Side-chain replacements in a nanobody modelled against a DUF971 protein

Target, a DUF971 domain-containing protein from Phycisphaerae: MTHPAPTDIKAKRADGVLQITWPDGRVVCYPFKGIRIACACASCVDEFTGKRLLDPASIPDDIGIESMALVGAYAVRIRWTDGHDTGLYTWERLRSISGCGDA

Starting nanobody: QVQLVESGGGLVRTGGSLRLSCAASGSISSDVIDKWYRQAPGLQREWIATIYNDGTTYYASSVEGRFTGSRENEETVYLYLNNLEPEDTAVYYCEVFDFHRVPDYWGQGTQVTVSS

Backbone model:
């Protein structure tokens, strides 16, 4: 509750997933493409309507993470291999994204 | 290239203490997390501690109150093991996740053996 950051994070590049262990003990695998499609920045989502501006089909299946940076204690910014780097993901938002086993 | 080396393991009696070290041989970024795992023979690897550079720490319930992790600097982290019990016998590994580079670095492990 007061510490939203993960207890573990792993980048499984061969599988194209980011595996996150949350403070409640849940282990969730997030496909890179799923995280990329979930970007909430102004280029990807209309701020007024909430409508996704990003076409999911435009994101390659082999999209990768080039780098990340911590933003305070509450978020991570991700630079993607397609050059997109405006995506800020709060830990709370990442936790809400559907993972590999959530289908 | 970053290499991680764990050290400080050994044989101790029940109730004893050890300090494990994890040293990086190269430059790592200011945005990292350090993780400690252990694996006993025939068992699955168990996460035991996570240490953020801002001092935030998490511990598995099996070790909370007995183990303390701290980062000395960007290249070295310690894990203090107190009140050791025979079930703490395992190979202990450190791992670093560097957000800027997005690779995991593993060490070779250091053996801890706790005798009754």
């Amino acid at each position: 509750m007061t510490h939203p950051a993960p207890t573990d994070i792993k980048a499984k590049r061969a599988d194209g997933v980011l595996q996150i262990t949350w403070p409640d003990g849940r282990v969730v695998c997030y496909p890179f493409k799923g995280i990329r499609i979930a970007c909430a920045c102004a280029s990807c989502v209309d701020e007024f309507t909430g409508k996704r501006l990003l076409d999911p089909a435009s994101i390659p299946d082999d999209i990768g993470i080039e780098s990340m940076a911590l933003v305070g204690a509450y978020a991570v910014r991700i630079r993607w291999t397609d050059g997109h780097d405006t995506g800020l993901y709060t830990w709370e938002r990442l936790r809400s994204i559907s993972g590999c086993g959530d289908a | 290239q970053v290499q991680l080396v764990e050290s400080g393991g050994g044989l101790v009696r029940t109730g004893g203490s050890l300090r494990l070290s994890c040293a990086a041989s190269g430059s790592i970024s200011s945005d990292v997390i350090d993780k400690w795992y252990r694996q006993a023979p025939g068992l699955q690897r168990e996460w035991i501690a996570t240490i953020y550079n801002d001092g935030t720490t998490y511990y598995a319930s099996s070790v909370e109150g007995r183990f303390t992790g701290s980062r000395e600097n960007e290249e070295t982290v310690y894990l203090y093991l107190n009140n050791l019990e025979p079930e703490d016998t395992a190979v202990y590994y450190c791992e670093v996740f560097d957000f800027h580079r997005v690779p995991d670095y593993w060490g070779q492990g250091t053996q801890v053996t706790v005798s009754s």

The site comprised the target's strand residues Thr7 to Ala11 and Glu66 to Leu70, with neighbouring loop and helix residues. Numbering ran sequentially along each chain rather than by an antibody scheme. All structures and outcomes were computed predictions, not measurements. Each variant was compared with the template, the best design up to that point, and every replacement was in the nanobody.

The first variant had tyrosine in place of Phe97, a CDR3 residue that lay against target Ile9, Lys10, Ala11 and Met68. It underperformed in silico. Tyrosine hydrogen-bonded to the backbone of target Ala11 but lost Ile9 and Met68, suggesting that the polar bond did not repay the nonpolar packing.

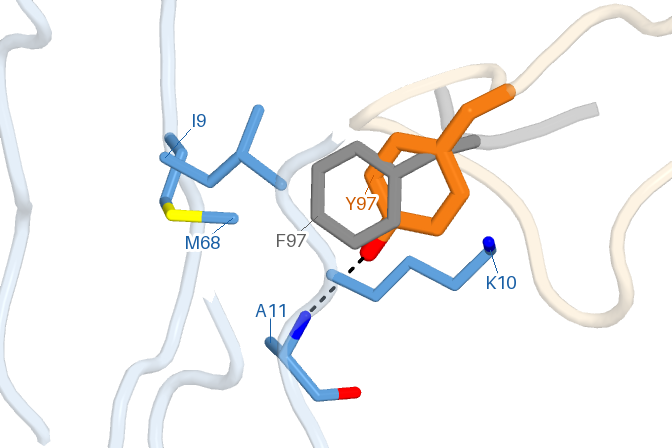
Tyrosine in place of Phe97 near target Ile9, Lys10, Ala11 and Met68, with the old side chain gray, the new one orange and target residues blue. Throughout, dashed lines are the polar contacts of just the one model drawn; a bond that most other predictions lack is treated as absent in the text.

Methionine in place of Phe97 presented a flexible chain to the same four target residues. This variant fell far short of the template in silico, and no reliable complex was predicted. Greasiness alone was apparently insufficient.

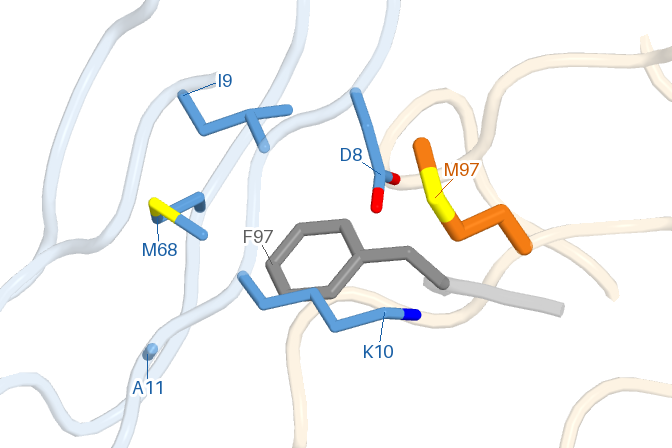
Methionine in place of Phe97, with target Asp8 to Ala11 and Met68.

In CDR2, lysine was put in place of Tyr58, which rested on target Ala5, Thr7 and Pro23 and hydrogen-bonded to the Ala5 backbone. The variant underperformed severely in silico. Its placement was uncertain, perhaps because a charged chain could not substitute for a broad ring over these small residues.

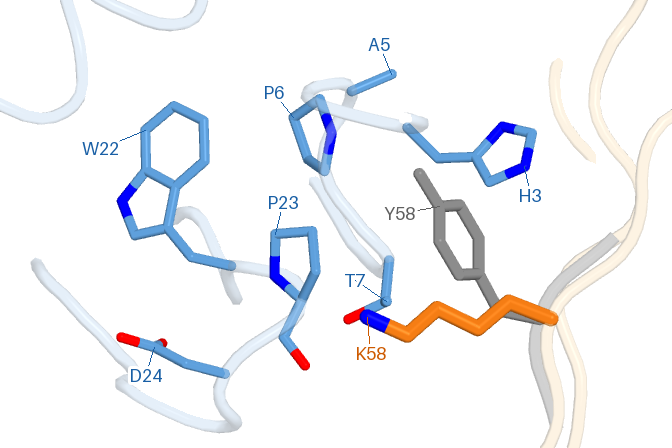
Lysine in place of Tyr58, laid onto the template's pose, with target Ala5, Thr7 and Pro23.

Leucine in place of Phe97 offered a branched chain to the target patch around Ile9 and Met68. It too underperformed heavily in silico, with no dependable binding mode. Together, the three replacements suggested a need for a flat, wholly nonpolar ring.

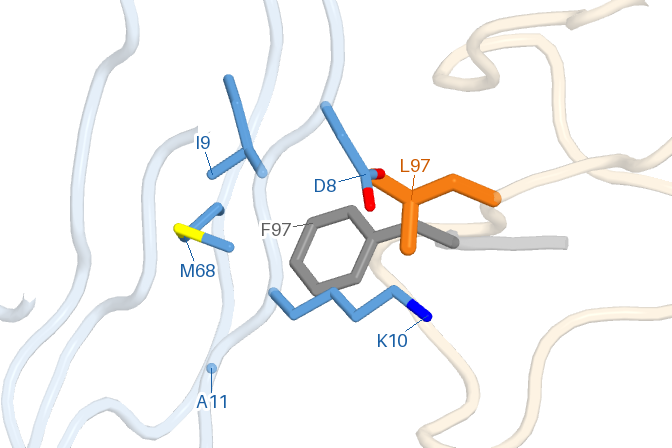
Leucine in place of Phe97, with target Asp8 to Ala11 and Met68.

One CDR3 variant combined glycine in place of His100, which touched target Ala69, with leucine in place of Val102, which touched target Arg13, Ile65, Ser67 and Met68. The pair outperformed the starting design in silico and became the template. Glycine only grazed the target, while leucine retained Arg13, Ile65 and Met68. A less crowded loop or a better nonpolar fit could have helped, but the two were not separated.

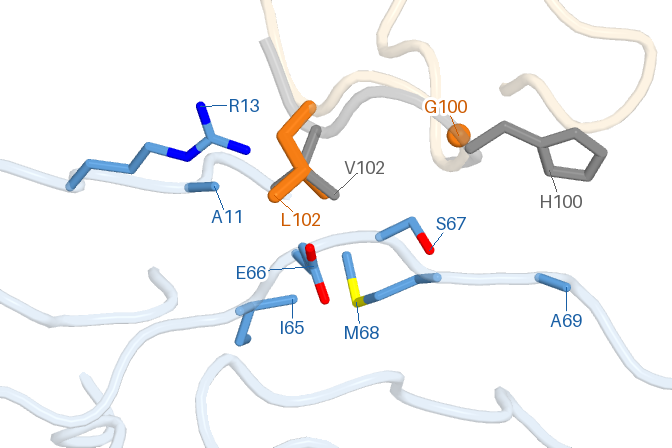
Glycine in place of His100 and leucine in place of Val102, with target Arg13 and Ile65 to Ala69.

Glutamate in place of Asp31 in CDR1 was paired with glutamine in place of Glu95 in CDR3. Asp31 had contacted target Leu70 and hydrogen-bonded to its backbone, and Glu95 had formed a salt bridge with target Lys10. In silico, the combination underperformed. Glu31 kept the backbone bond, whereas Gln95 hardly reached the target. The lost salt bridge was a plausible cause, although neither replacement was tested alone.

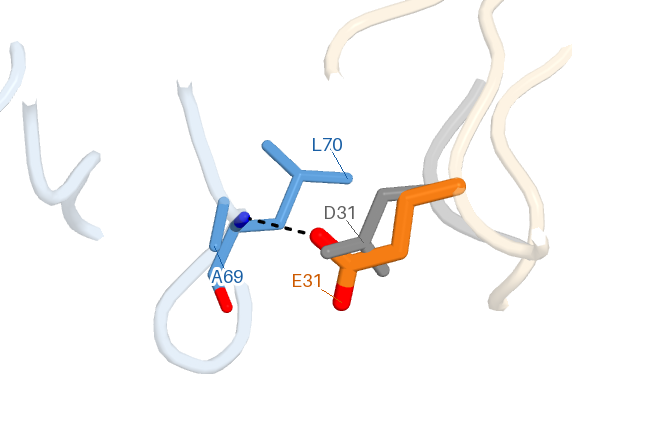
Glutamate in place of Asp31, with target Ala69 and Leu70.

Leucine was introduced in place of Ile33, a CDR1 residue in contact with target Ile9. This variant outperformed the template in silico and succeeded it. Leucine reached target Asp8 as well as Ile9, so moving the branch point outward probably improved the fit along the strand.

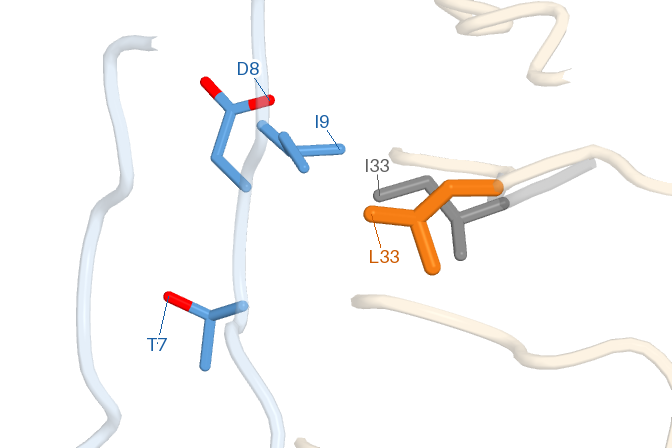
Leucine in place of Ile33, with target Thr7, Asp8 and Ile9.

Tyrosine in place of Phe99 added a hydroxyl to a CDR3 ring that sat among target Ile9, Met68, Leu70 and Val76. The result was a large underperformance in silico. The backbone hydrogen bond between position 99 and target Met68 persisted, but the Val76 contact disappeared. This hydrophobic pocket probably offered the hydroxyl neither room nor a partner.

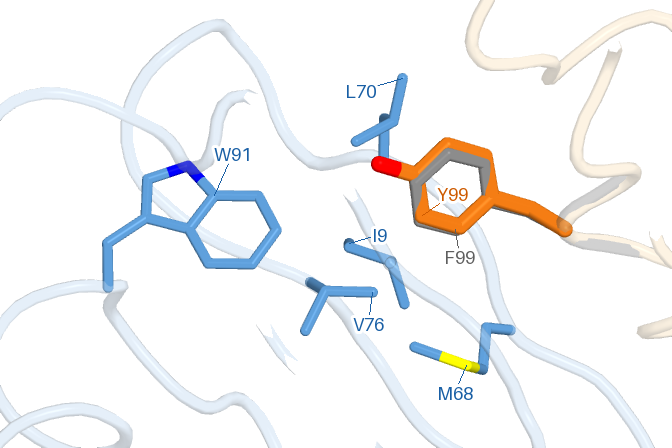
Tyrosine in place of Phe99, with target Ile9, Met68, Leu70, Val76 and Trp91.

Alanine in place of Tyr52 removed a CDR2 ring that covered target Ala5, Pro6 and Leu70 and hydrogen-bonded to the Pro6 backbone. The variant underperformed by a wide margin in silico. Alanine made no lasting contact, presumably being too short to reach that surface.

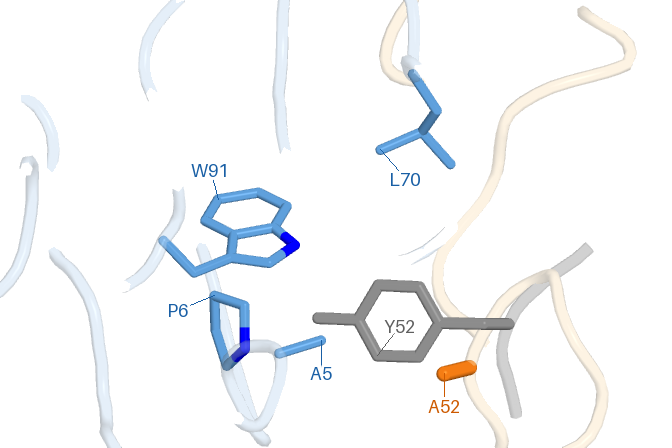
Alanine in place of Tyr52, with target Ala5, Pro6, Leu70 and Trp91.

Tyrosine in place of Asn53, a CDR2 residue that only brushed target Leu70, was combined with tyrosine in place of Phe97, the ring over target Ile9 to Ala11 and Met68. The template outperformed this variant in silico. Tyr53 found no stable partner, and Tyr97 again bonded to the target Ala11 backbone while losing Ile9. This agreed with the earlier result for Tyr97, but left the effect of Tyr53 unresolved.

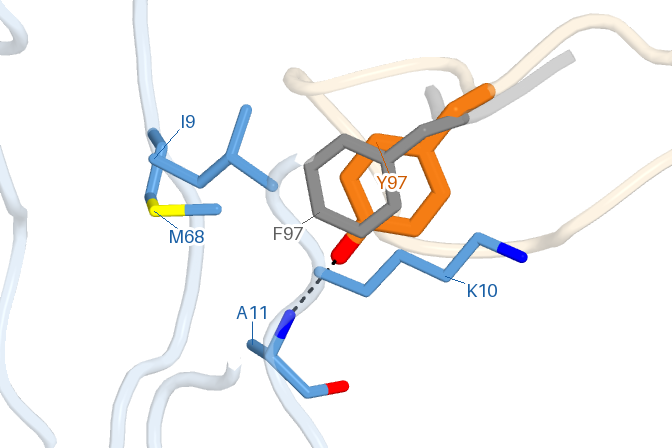
Tyrosine in place of Phe97, with target Ile9, Lys10, Ala11 and Met68.

Methionine was tried in place of Leu102, which by then touched target Ala11, Arg13, Ile65 and Met68. The variant matched the template in silico, and leucine was retained. The contacts were unchanged, suggesting that either nonpolar chain could fill this space.

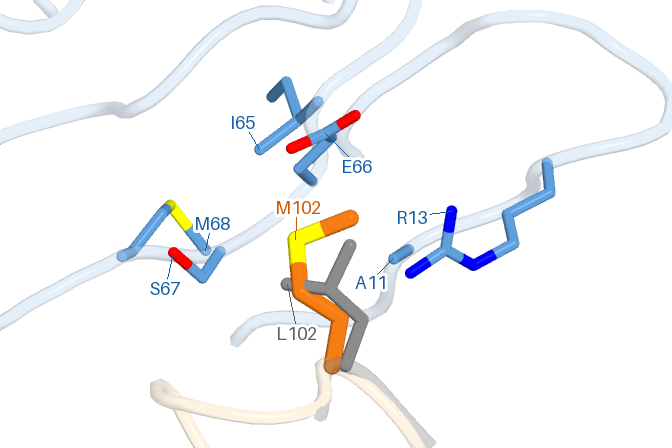
Methionine in place of Leu102, with target Ala11, Arg13, Ile65 and Met68.

Another variant carried leucine in place of Tyr58, which lay on target Ala5 and Thr7, and arginine in place of Phe99, which occupied the target's Ile9, Met68, Leu70 and Val76 pocket. It underperformed drastically in silico and yielded no trustworthy pose. Either the lost ring at 58 or a charge in the nonpolar pocket could have been responsible.

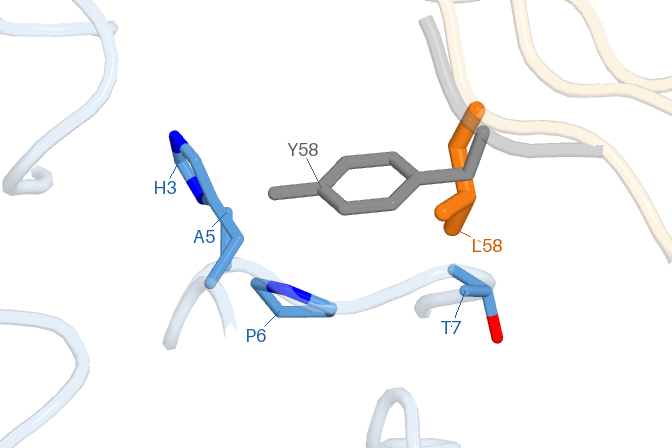
Leucine in place of Tyr58, laid onto the template's pose, with target His3, Ala5, Pro6 and Thr7.

Isoleucine in place of Asp31 altered a residue that touched target Ala69 and Leu70 and hydrogen-bonded to the Leu70 backbone. In silico this variant greatly underperformed, and the complex could not be modelled with confidence. Although the neighbouring target side chains were nonpolar, the backbone there probably needed a polar partner.

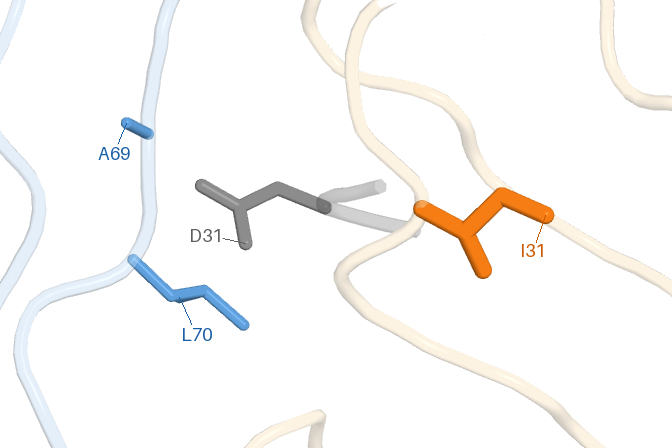
Isoleucine in place of Asp31, with target Ala69 and Leu70.

Isoleucine was also tried in place of Thr50, a CDR2 residue that pressed against target Thr7 and hydrogen-bonded to its backbone. The template far outperformed it in silico. Isoleucine kept the packing but not the bond, which pointed to the threonine hydroxyl as the important feature.

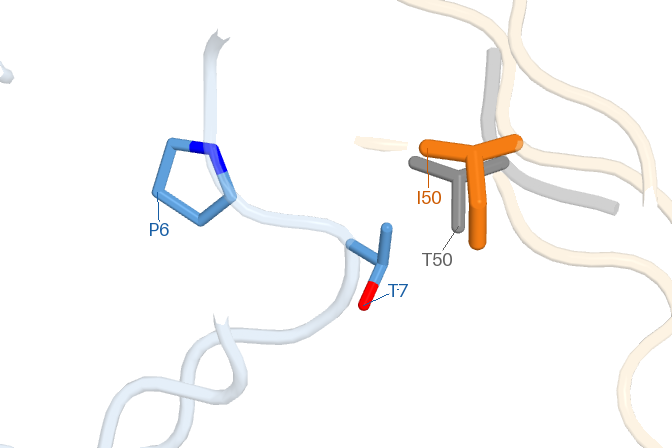
Isoleucine in place of Thr50, with target Pro6 and Thr7.

Phenylalanine in place of Gly100 added bulk where the loop had skimmed target Glu66, Ser67 and Met68. The variant underperformed sharply in silico. The ring contacted target Ala11, Arg13, Ile65, Ser67 and Met68, but the nanobody shifted and its Asp31 lost hold of target Leu70. The new contacts seemingly came at the expense of the original arrangement.

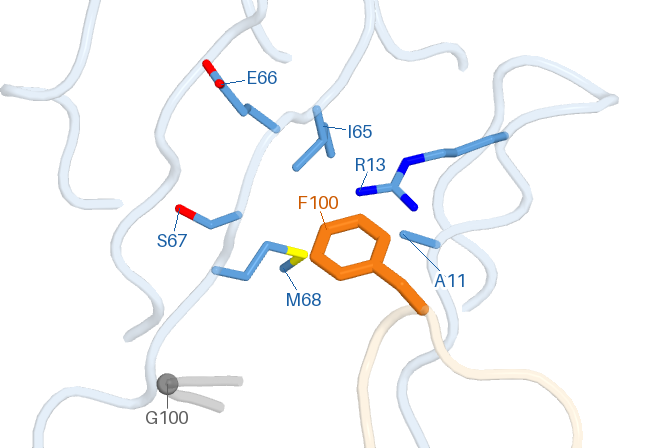
Phenylalanine in place of Gly100, with the template laid onto the new pose, beside target Ala11, Arg13 and Ile65 to Met68.

Valine was placed in CDR2 in place of Asp54, which hydrogen-bonded to the backbone of target Ala73. Outperforming the template in silico, this variant was carried forward. Valine settled against target Gly72 and Ala73, and this small, uncharged loop surface may have suited nonpolar contact better than a carboxylate.

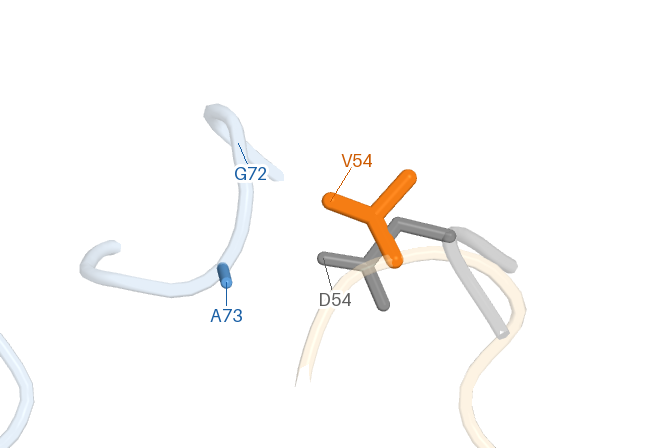
Valine in place of Asp54, with target Gly72 and Ala73.

Tryptophan in place of Tyr52 enlarged a ring that now touched target Ala5 and hydrogen-bonded to the Pro6 backbone. The two designs were about level in silico, so tyrosine stayed. Tryptophan preserved the bond and added packing on target Pro6, Leu70 and Trp91. The contacts did not explain why no gain followed.

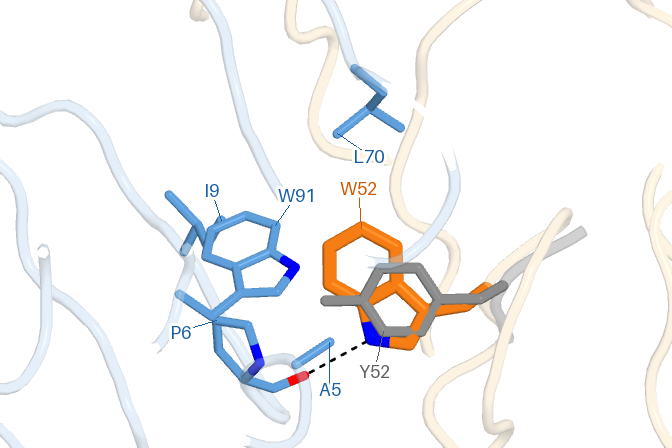
Tryptophan in place of Tyr52, with target Ala5, Pro6, Ile9, Leu70 and Trp91.

Asparagine in place of Gly100 put a small polar side chain where glycine had made only glancing contact with target Glu66 to Met68. It underperformed in silico despite a new hydrogen bond to the target Met68 backbone. Taken with the phenylalanine result, this suggested that the loop benefited from glycine's small size or backbone freedom.

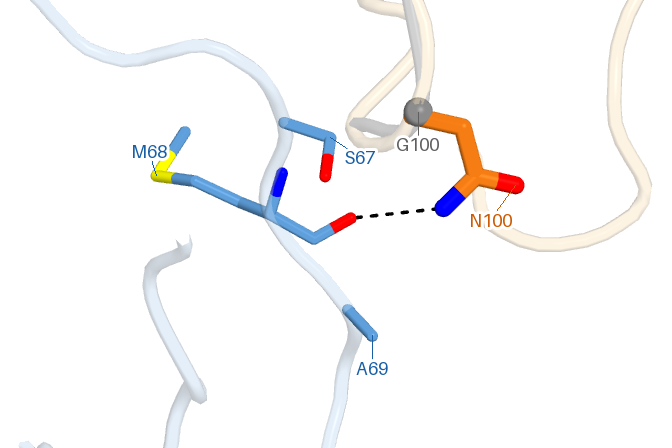
Asparagine in place of Gly100, with target Ser67, Met68 and Ala69.

The best design overall carried Leu33, Val54, Gly100 and Leu102. It far outperformed the starting nanobody in silico, and its interface was predicted with confidence.

Final nanobody: QVQLVESGGGLVRTGGSLRLSCAASGSISSDVLDKWYRQAPGLQREWIATIYNVGTTYYASSVEGRFTGSRENEETVYLYLNNLEPEDTAVYYCEVFDFGRLPDYWGQGTQVTVSS

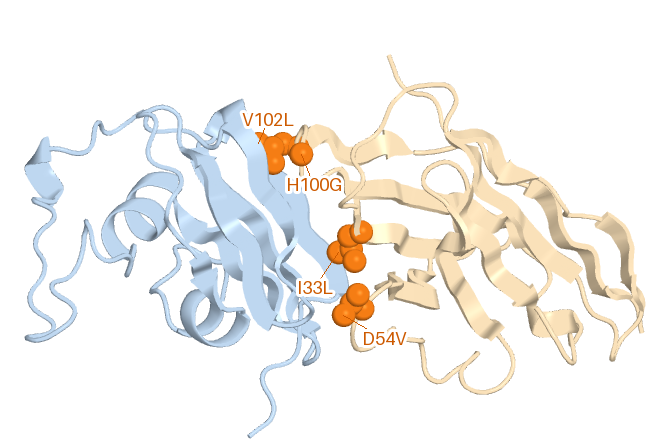
The final complex, with the target pale blue, the nanobody pale orange and side chains that differ from the start as orange spheres.

The predictions favored a binder with phenylalanines at 97 and 99 on the hydrophobic surface around target Ile9 and Met68, tyrosine or tryptophan at 52, and tyrosine at 58 over the target's N-terminal segment. They favored Asp31 and Thr50 as polar partners for the backbone of target Leu70 and Thr7. The final model also kept salt bridges from binder Lys35 to target Asp8 and from binder Glu95 and Asp104 to target Lys10, although these were not tested individually. Around this core, the preferred binder residues were leucine at 33, valine at 54, glycine at 100 and leucine or methionine at 102. The models disfavored adding a hydroxyl at 97 or 99, removing the ring at 52, 58 or 97, making 31 or 50 nonpolar, and adding bulk at 100.